The target is a YARHG domain-containing protein from Pseudomonadota, and the sequence used here may be just one domain of it. The site combines helical surfaces with neighboring loops, offering a mix of charged side chains, hydrophobic patches and exposed backbone.

Target sequence: MKTTTNLLAGLLAAATLAVTTEASFAQGMCQQLWVERNSIYKANGYCFKTRRAIAYFGNAGCVYEYEGAVPLSRRERARIGQIRAMERDYGCR

The binder is a 115-residue nanobody, whose three variable loops (CDR1 to CDR3) sit on a conserved framework.

Starting sequence: QLQLVESGGGLVQAGGSMRLSCAASRNFGIVQMGWHRQAPGKQRELVAKIVGGTIDYADSVKGRFTISRDNTKNTVYLQMNSLKVEDTAVYYCAAFLLYTNQLYWGQGTQVTVSS

Predicted starting complex, target first:
């Protein structure tokens, strides 16, 4: 009875650690994707509207009030599209 | 801080040519340089930019304007040919410094194209 109790406690601790690391990885990926996508807009003079983006990137030096007016290259547009697809796949908010 | 100094603006007849220069006060960390312009009563618009090795032009200047960059001098140039009265504007140099994650602007130089 003592050996079975110790084994169950060990398995529960391992399962808890595994779940915690997977949740942290998913949240980290969503943040990385959000940062990369908005870094492209920041570099091209977009004026952010959300509190989160303004707090993270600031609006110093921005001139373009609308997302569609931002002068993005073909490569930048393609990368943003890839990032948005990944955000959907991970269920990012 | 990054300082940008434009030069080369002025008055030119339609059909003429003009070259703008923009020197950056630093010699590292600039990953993007370009030119924007603002005509009286209009919003600022992109003219041309270099992002790494990729160059983009506004449709209104394609074939007439050429952007180039001398990385050893931290300088970007805009060669403007076949100038039109519609090209009259204040031209602003812009640079993105990776290290500060910020877009910096010059003070602007006036280009006036007379008919």

Residues are numbered sequentially along each chain, not by an antibody scheme. Every structure and binding outcome here is computed, and nothing has been measured. Each mutant is built on the working design, meaning the best so far, and compared with it.

## Gln32Tyr

Gln32, in the binder's CDR1, hydrogen-bonds to the backbone of target Ala43. One would expect the Gln32Tyr mutant to bind far more weakly than the working design. It yields no reliable pose, perhaps because a rigid ring fits poorly where a slim amide approaches the target.

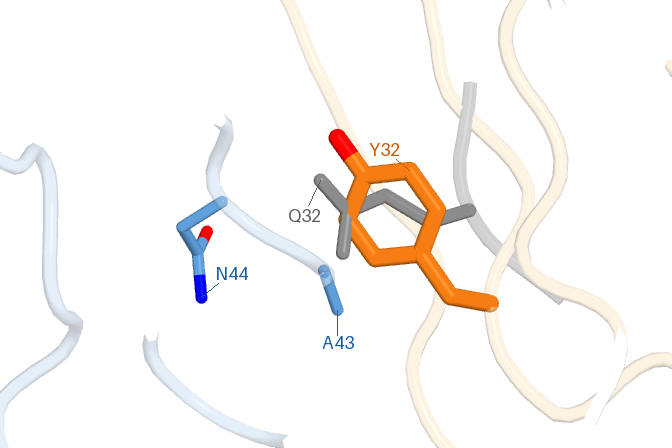
Gln32Tyr, with the old side chain in gray, the new one in orange, and target Ala43 and Asn44 in blue. The close-ups each come from a single predicted structure, whose polar contacts are dashed; the description keeps to bonds found in a majority of the models.

## Asp56Gln

Asp56 in CDR2 rests against target Ser73. I'd call Asp56Gln a predicted loser for binding. Its placement on the target is uncertain, but a short, negatively charged side chain may suit this spot better than a longer, neutral one.

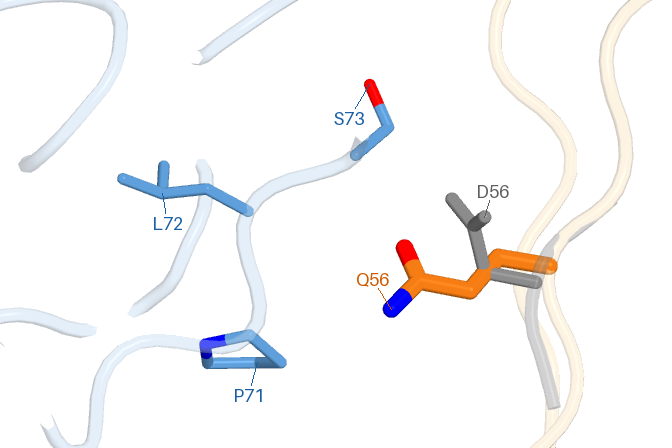
Asp56Gln beside target Pro71, Leu72 and Ser73.

## Lys49Tyr

Lys49 in CDR2 hydrogen-bonds to target Asn44 and forms a salt bridge with target Glu76. By prediction, Lys49Tyr should bind much less tightly than the working design. No convincing complex emerges. Tyrosine has no positive charge to offer the glutamate, which probably contributes.

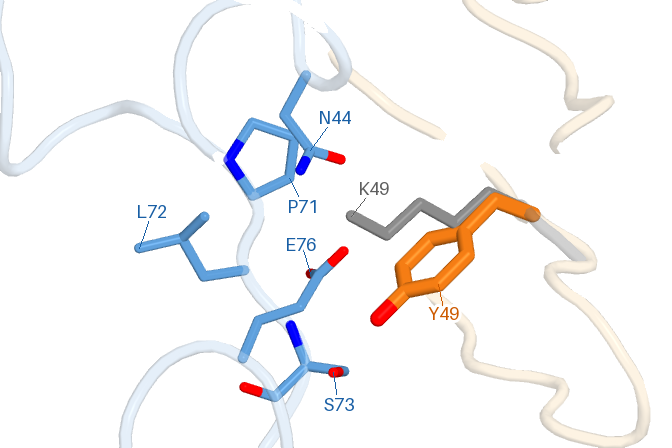
Lys49Tyr laid onto the earlier pose, near target Asn44 and Glu76.

## Phe96Trp

Phe96 in CDR3 lies against target Lys42 and Ala43. Against the working design, Phe96Trp likely loses heavily on modelled binding. The new contacts cannot be read with confidence, though the larger indole ring may be too much for the space.

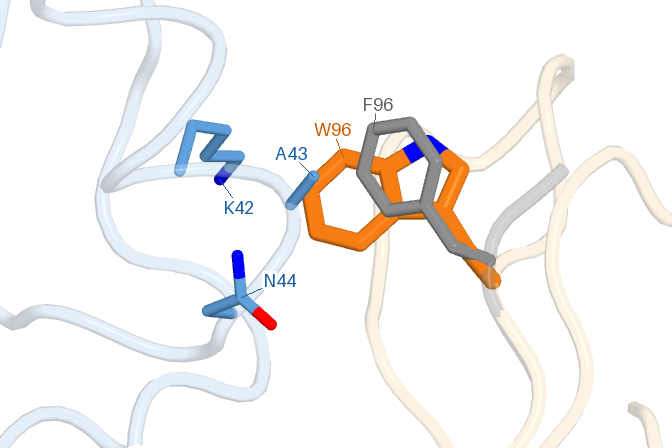
Phe96Trp with target Lys42, Ala43 and Asn44.

## Leu103Tyr

Leu103 in CDR3 only grazes target Ala43, Gly45, Ala60 and Gly61. One would expect Leu103Tyr to weaken binding greatly, and the mutant has no dependable pose. Those small target residues leave the backbone close to the surface, where it may be unable to yield to a bulky ring.

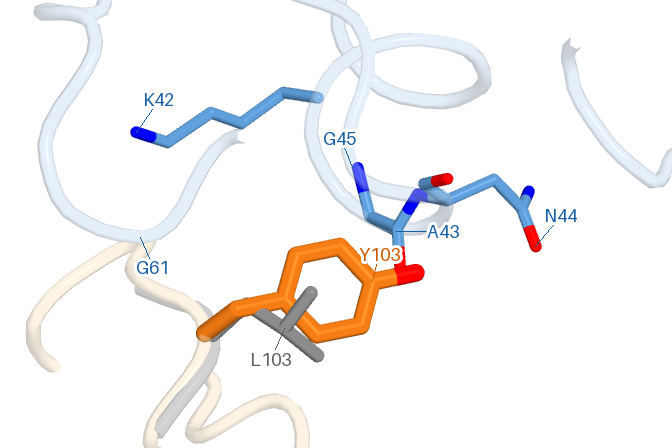
Leu103Tyr overlaid on the earlier pose, with target Ala43, Gly45 and Gly61.

## Lys49Ser

This substitution puts a small hydroxyl side chain in place of the binder lysine that reaches target Asn44 and Glu76. I'd call Lys49Ser a loser by a wide predicted margin. The docking is unresolved, but serine is uncharged and presumably too short to reach both partners.

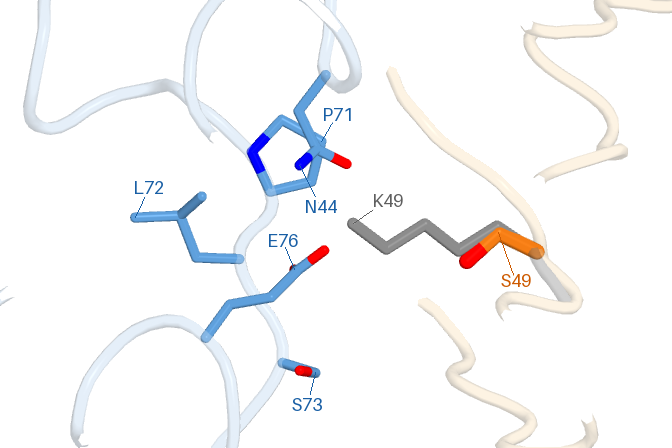
Lys49Ser placed on the earlier pose, facing target Asn44 and Glu76.

## Phe96Leu/Leu103Gln

Two CDR3 residues change together: Phe96, which leans on target Lys42 and Ala43, and Leu103, which skims target Ala43 and nearby loops. Phe96Leu/Leu103Gln should bind far less tightly, according to the computation, which settles on no clear pose. Losing hydrophobic surface could be responsible, though neither substitution can be blamed alone.

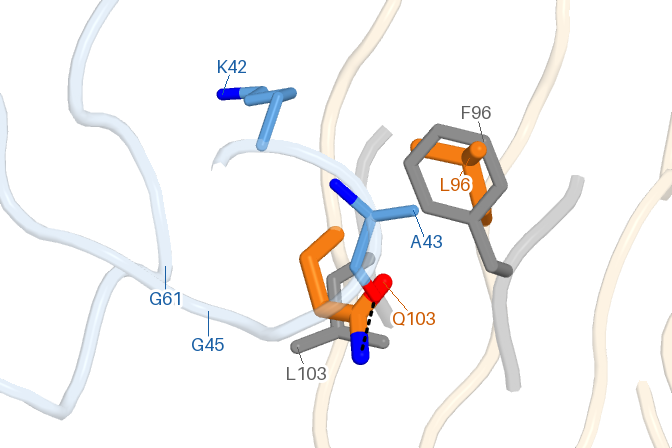
Phe96Leu/Leu103Gln with target Lys42, Ala43, Gly45 and Gly61.

## Gln32Trp

The largest side chain now replaces the CDR1 glutamine that bonds to the backbone of target Ala43. Gln32Trp likely loses badly to the working design on predicted binding. As with tyrosine, no trustworthy pose appears, suggesting that large aromatics crowd this polar contact.

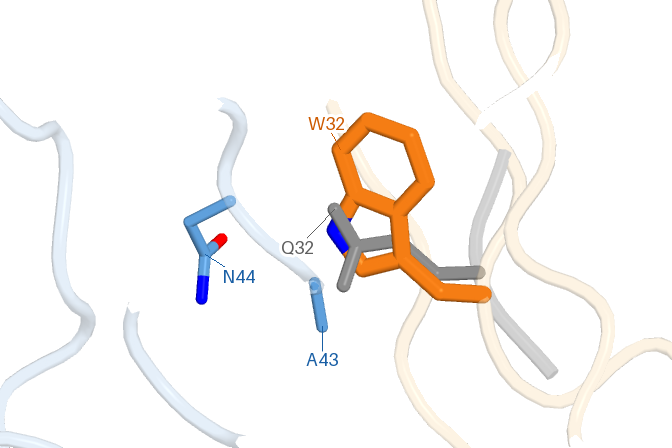
Gln32Trp next to target Ala43 and Asn44.

## Thr54Gln/Phe96Thr

Thr54 in CDR2 just brushes target Arg75, while binder Phe96 covers target Lys42 and Ala43. One would expect Thr54Gln/Phe96Thr to bind about as tightly as the working design, which stays unchanged.

In the mutant, Gln54 packs against target Arg75 and hydrogen-bonds to it. Binder Thr96 touches target Ala43 and bonds to its backbone, and binder Asn101 also meets that alanine. These contacts may offset the missing ring, but the two substitutions' shares cannot be separated.

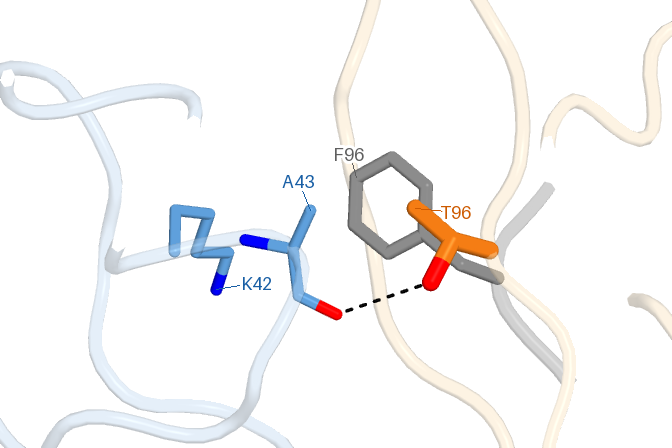
Phe96Thr with target Lys42 and Ala43.

## Phe96Gln

Here a flexible amide replaces the binder ring lying on target Lys42 and Ala43. I'd call Phe96Gln a heavy loser for computed binding. There is no reliable pose to inspect, but glutamine may reproduce neither phenylalanine's packing nor threonine's compact fit against the backbone.

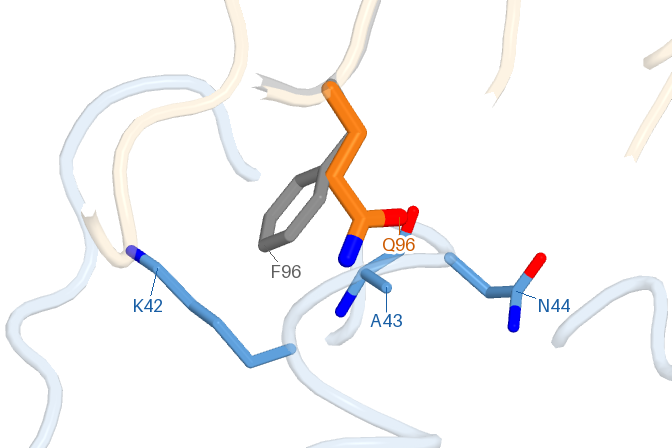
Phe96Gln laid onto the earlier pose, beside target Lys42, Ala43 and Asn44.

## Thr100Asp

Thr100 in CDR3 makes no lasting contact with the target. The Thr100Asp mutant should bind more tightly, going by the prediction, and it becomes the working design.

Asp100 has no steady contact either, but the interface shifts. Binder Asn101 now packs against target Phe57, and binder Gln102 hydrogen-bonds to that residue's backbone, while binder Gln32 loses its bond to target Ala43. The aspartate may act indirectly, favoring a loop shape that presents its neighbors better.

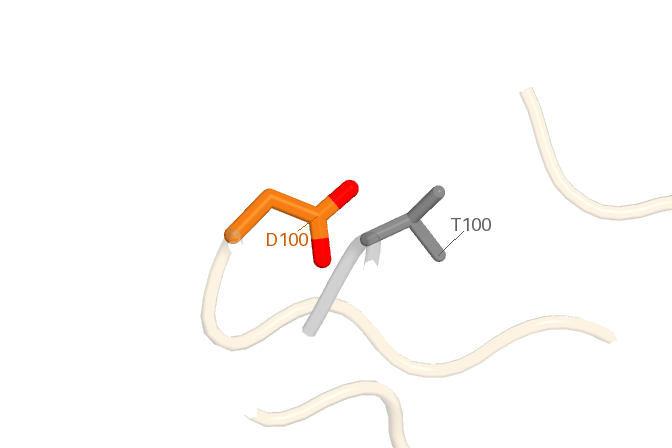
Thr100Asp, with no target residue close enough to be drawn.

## Lys49Ala

In the new working design, Lys49 hydrogen-bonds to the backbone of target Pro71 as well as engaging target Asn44 and Glu76. Lys49Ala likely loses a great deal of predicted affinity, and its pose is undetermined. A methyl group can make none of these bonds. With aromatic, polar and tiny replacements all faring poorly, lysine's charge and reach seem to be what counts.

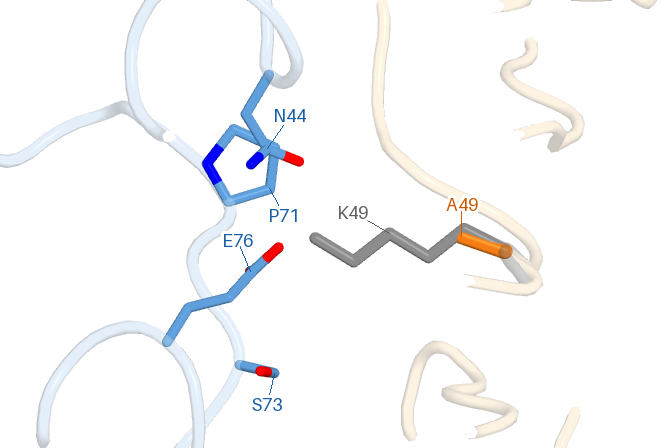
Lys49Ala overlaid on the earlier pose, with target Asn44, Pro71 and Glu76.

## Val51Asn/Gln102Ser

Val51 in CDR2 lightly touches target Glu76, and Gln102 in CDR3 hydrogen-bonds to target Lys42 and the backbone of target Phe57. One would expect Val51Asn/Gln102Ser to bind far more weakly than the working design.

The new Asn51 finds no steady partner, and Ser102 scarcely reaches target Lys42. Losing glutamine's two hydrogen bonds is a plausible cost, although the change at position 51 may matter too.

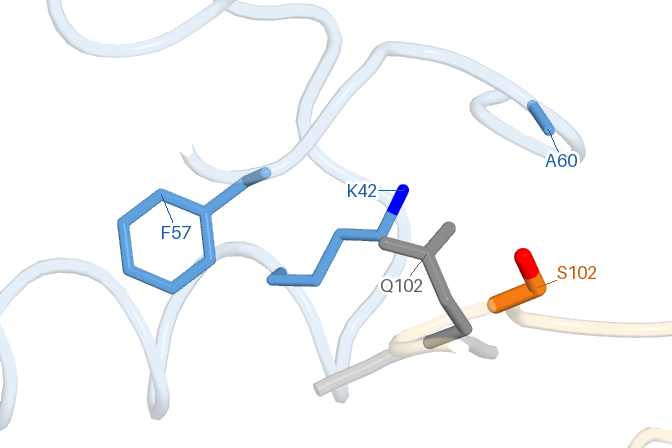
Gln102Ser with target Lys42, Phe57 and Ala60.

## Leu103Met

Binder Leu103 now sits against target Ala43. I'd call Leu103Met a big loser for modelled binding, with no well-defined complex. Methionine is still hydrophobic, so leucine's branched shape may matter as much as its greasiness.

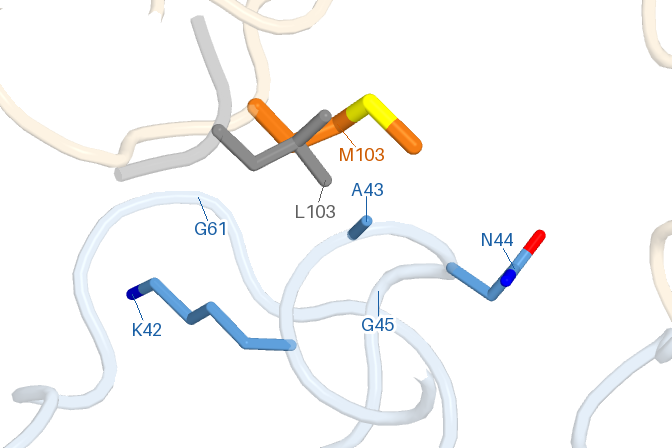
Leu103Met near target Ala43, Gly45 and Gly61.

## Phe96Ser/Gln102Glu

Binder Phe96 contacts target Ser39, Lys42 and Ala43, while binder Gln102 bonds to target Lys42 and the backbone of target Phe57. Phe96Ser/Gln102Glu should have much lower predicted affinity than the working design. Its binding mode is unclear. Serine gives up most of the packing surface and glutamate lacks the amide's hydrogen-bond donor, so either or both could be at fault.

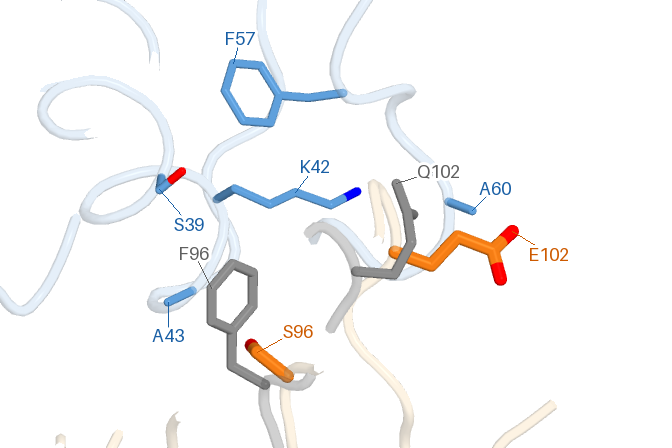
Phe96Ser/Gln102Glu with target Ser39, Lys42, Ala43 and Phe57.

## Val51Ser/Thr54Gly

In CDR2, Val51 makes glancing contact with target Glu76, and Thr54 by now packs against target Arg75 and hydrogen-bonds to it. Against the working design, Val51Ser/Thr54Gly likely wins on computed binding, and both substitutions are carried forward.

Neither new residue does much directly: Ser51 has no stable contact, and Gly54 only brushes target Arg75. That arginine, however, gains a hydrogen bond with the backbone of binder Gly53 and a salt bridge with binder Asp56. Smaller side chains may let the loop settle around it, though the credit belongs to the pair.

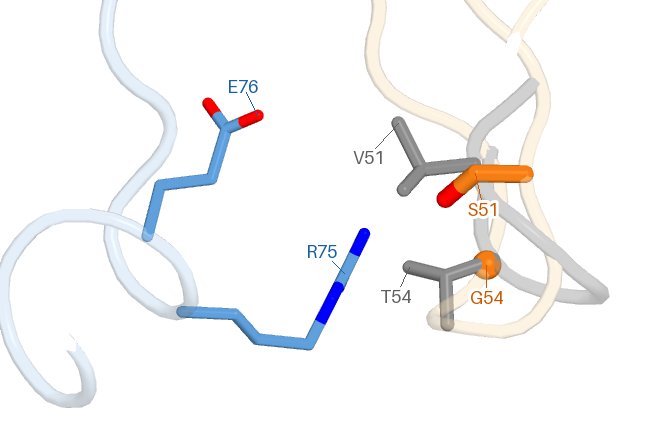
Val51Ser/Thr54Gly beside target Arg75 and Glu76.

## Asn101Leu

Asn101 in CDR3 lies against target Phe57. One would expect Asn101Leu to bind more tightly than the working design, and it is kept. Leu101 packs against the same residue, and a hydrocarbon side chain probably suits that aromatic neighbor better than an amide does. The gain comes even though binder Asp56 loses its salt bridge to target Arg75.

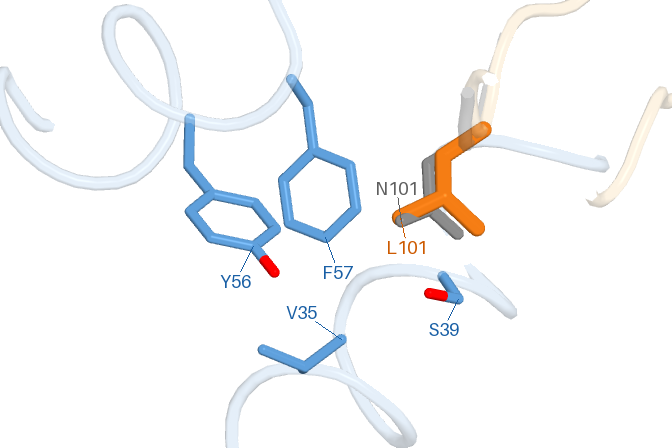
Asn101Leu with target Val35, Ser39, Tyr56 and Phe57.

## Phe96Gln in a new background

With CDR2 and CDR3 both altered, binder Phe96 still rests on target Lys42 and Ala43. I'd again call Phe96Gln a predicted loser by a long way. Once more no credible pose emerges, so the changes elsewhere apparently do not make up for glutamine's poor fit here.

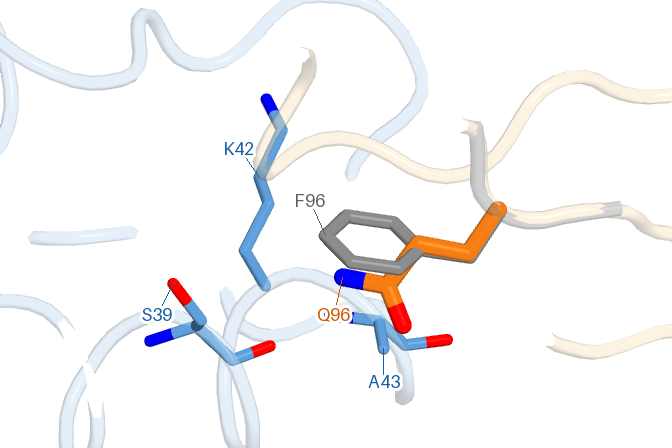
Phe96Gln placed on the earlier pose, with target Ser39, Lys42 and Ala43.

## Gly53Lys/Asp56Ser

In CDR2, the backbone of Gly53 hydrogen-bonds to target Arg75, and Asp56 leans on target Ser73. In the models, Gly53Lys/Asp56Ser should bind less tightly than the working design, so it is set aside.

Lys53 keeps the backbone bond, but Ser56 hardly meets target Ser73. The pair also makes the loop more positive near target Arg75. Looser packing, repulsion or both could explain the drop.

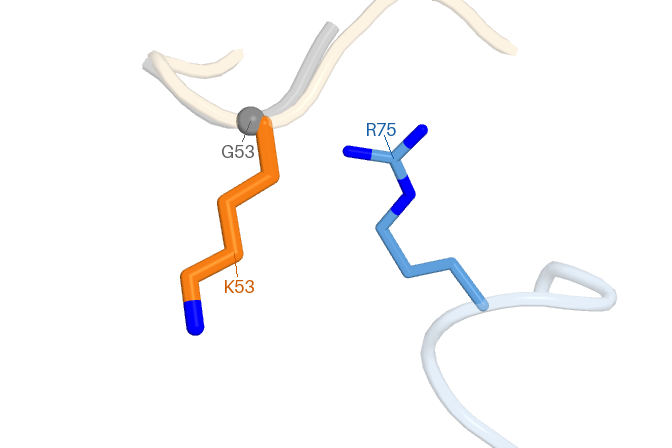
Gly53Lys next to target Arg75.

## What this target wants

The best design overall is Val51Ser/Thr54Gly/Thr100Asp/Asn101Leu. It is predicted to bind far better than the starting nanobody, and its interface is modelled with confidence.

Final sequence: QLQLVESGGGLVQAGGSMRLSCAASRNFGIVQMGWHRQAPGKQRELVAKISGGGIDYADSVKGRFTISRDNTKNTVYLQMNSLKVEDTAVYYCAAFLLYDLQLYWGQGTQVTVSS

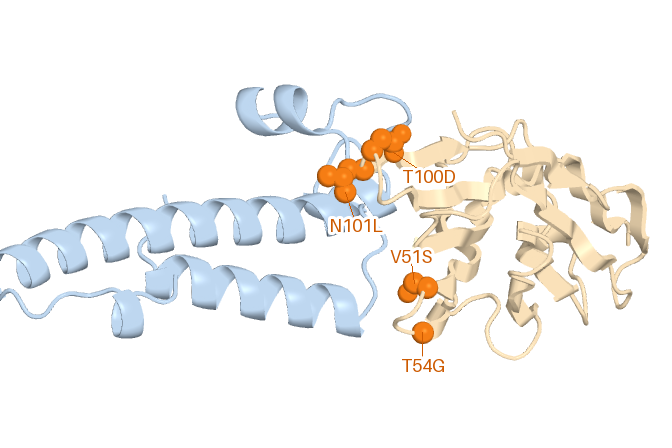
The whole final complex, with the target in pale blue, the binder in pale orange, and side chains that differ from the start as orange spheres.

The predictions favor a long, positive side chain at binder position 49, where lysine links target Asn44, Pro71 and Glu76. They also favor a slim amide at 32, with glutamine ending up bonded to target Asn44. Elsewhere in CDR2, they prefer small residues at 51 and 54 together, the Gly53 backbone meeting target Arg75, and a short, acidic Asp56 on target Ser73.

In CDR3, the preference is for closely fitted packing: Phe96 on target Lys42 and Ala43, Leu103 on target Ala43, and Leu101 on target Phe57. Binder Gln102 adds a bond to the target backbone, and Asp100 seems to help indirectly. The framework contributes too, though it is untested: its Arg44, Leu46 and Trp105 together cover target Gly61, Val63, Tyr64 and Pro71.

On the binder, the predictions argue against replacing Lys49, putting large aromatics at 32, or exchanging Leu103 even for methionine. Changes to Gln102 look risky, although they appear only in pairs. Position 96 is best left as phenylalanine, since only threonine, accompanied by Thr54Gln, holds level with it.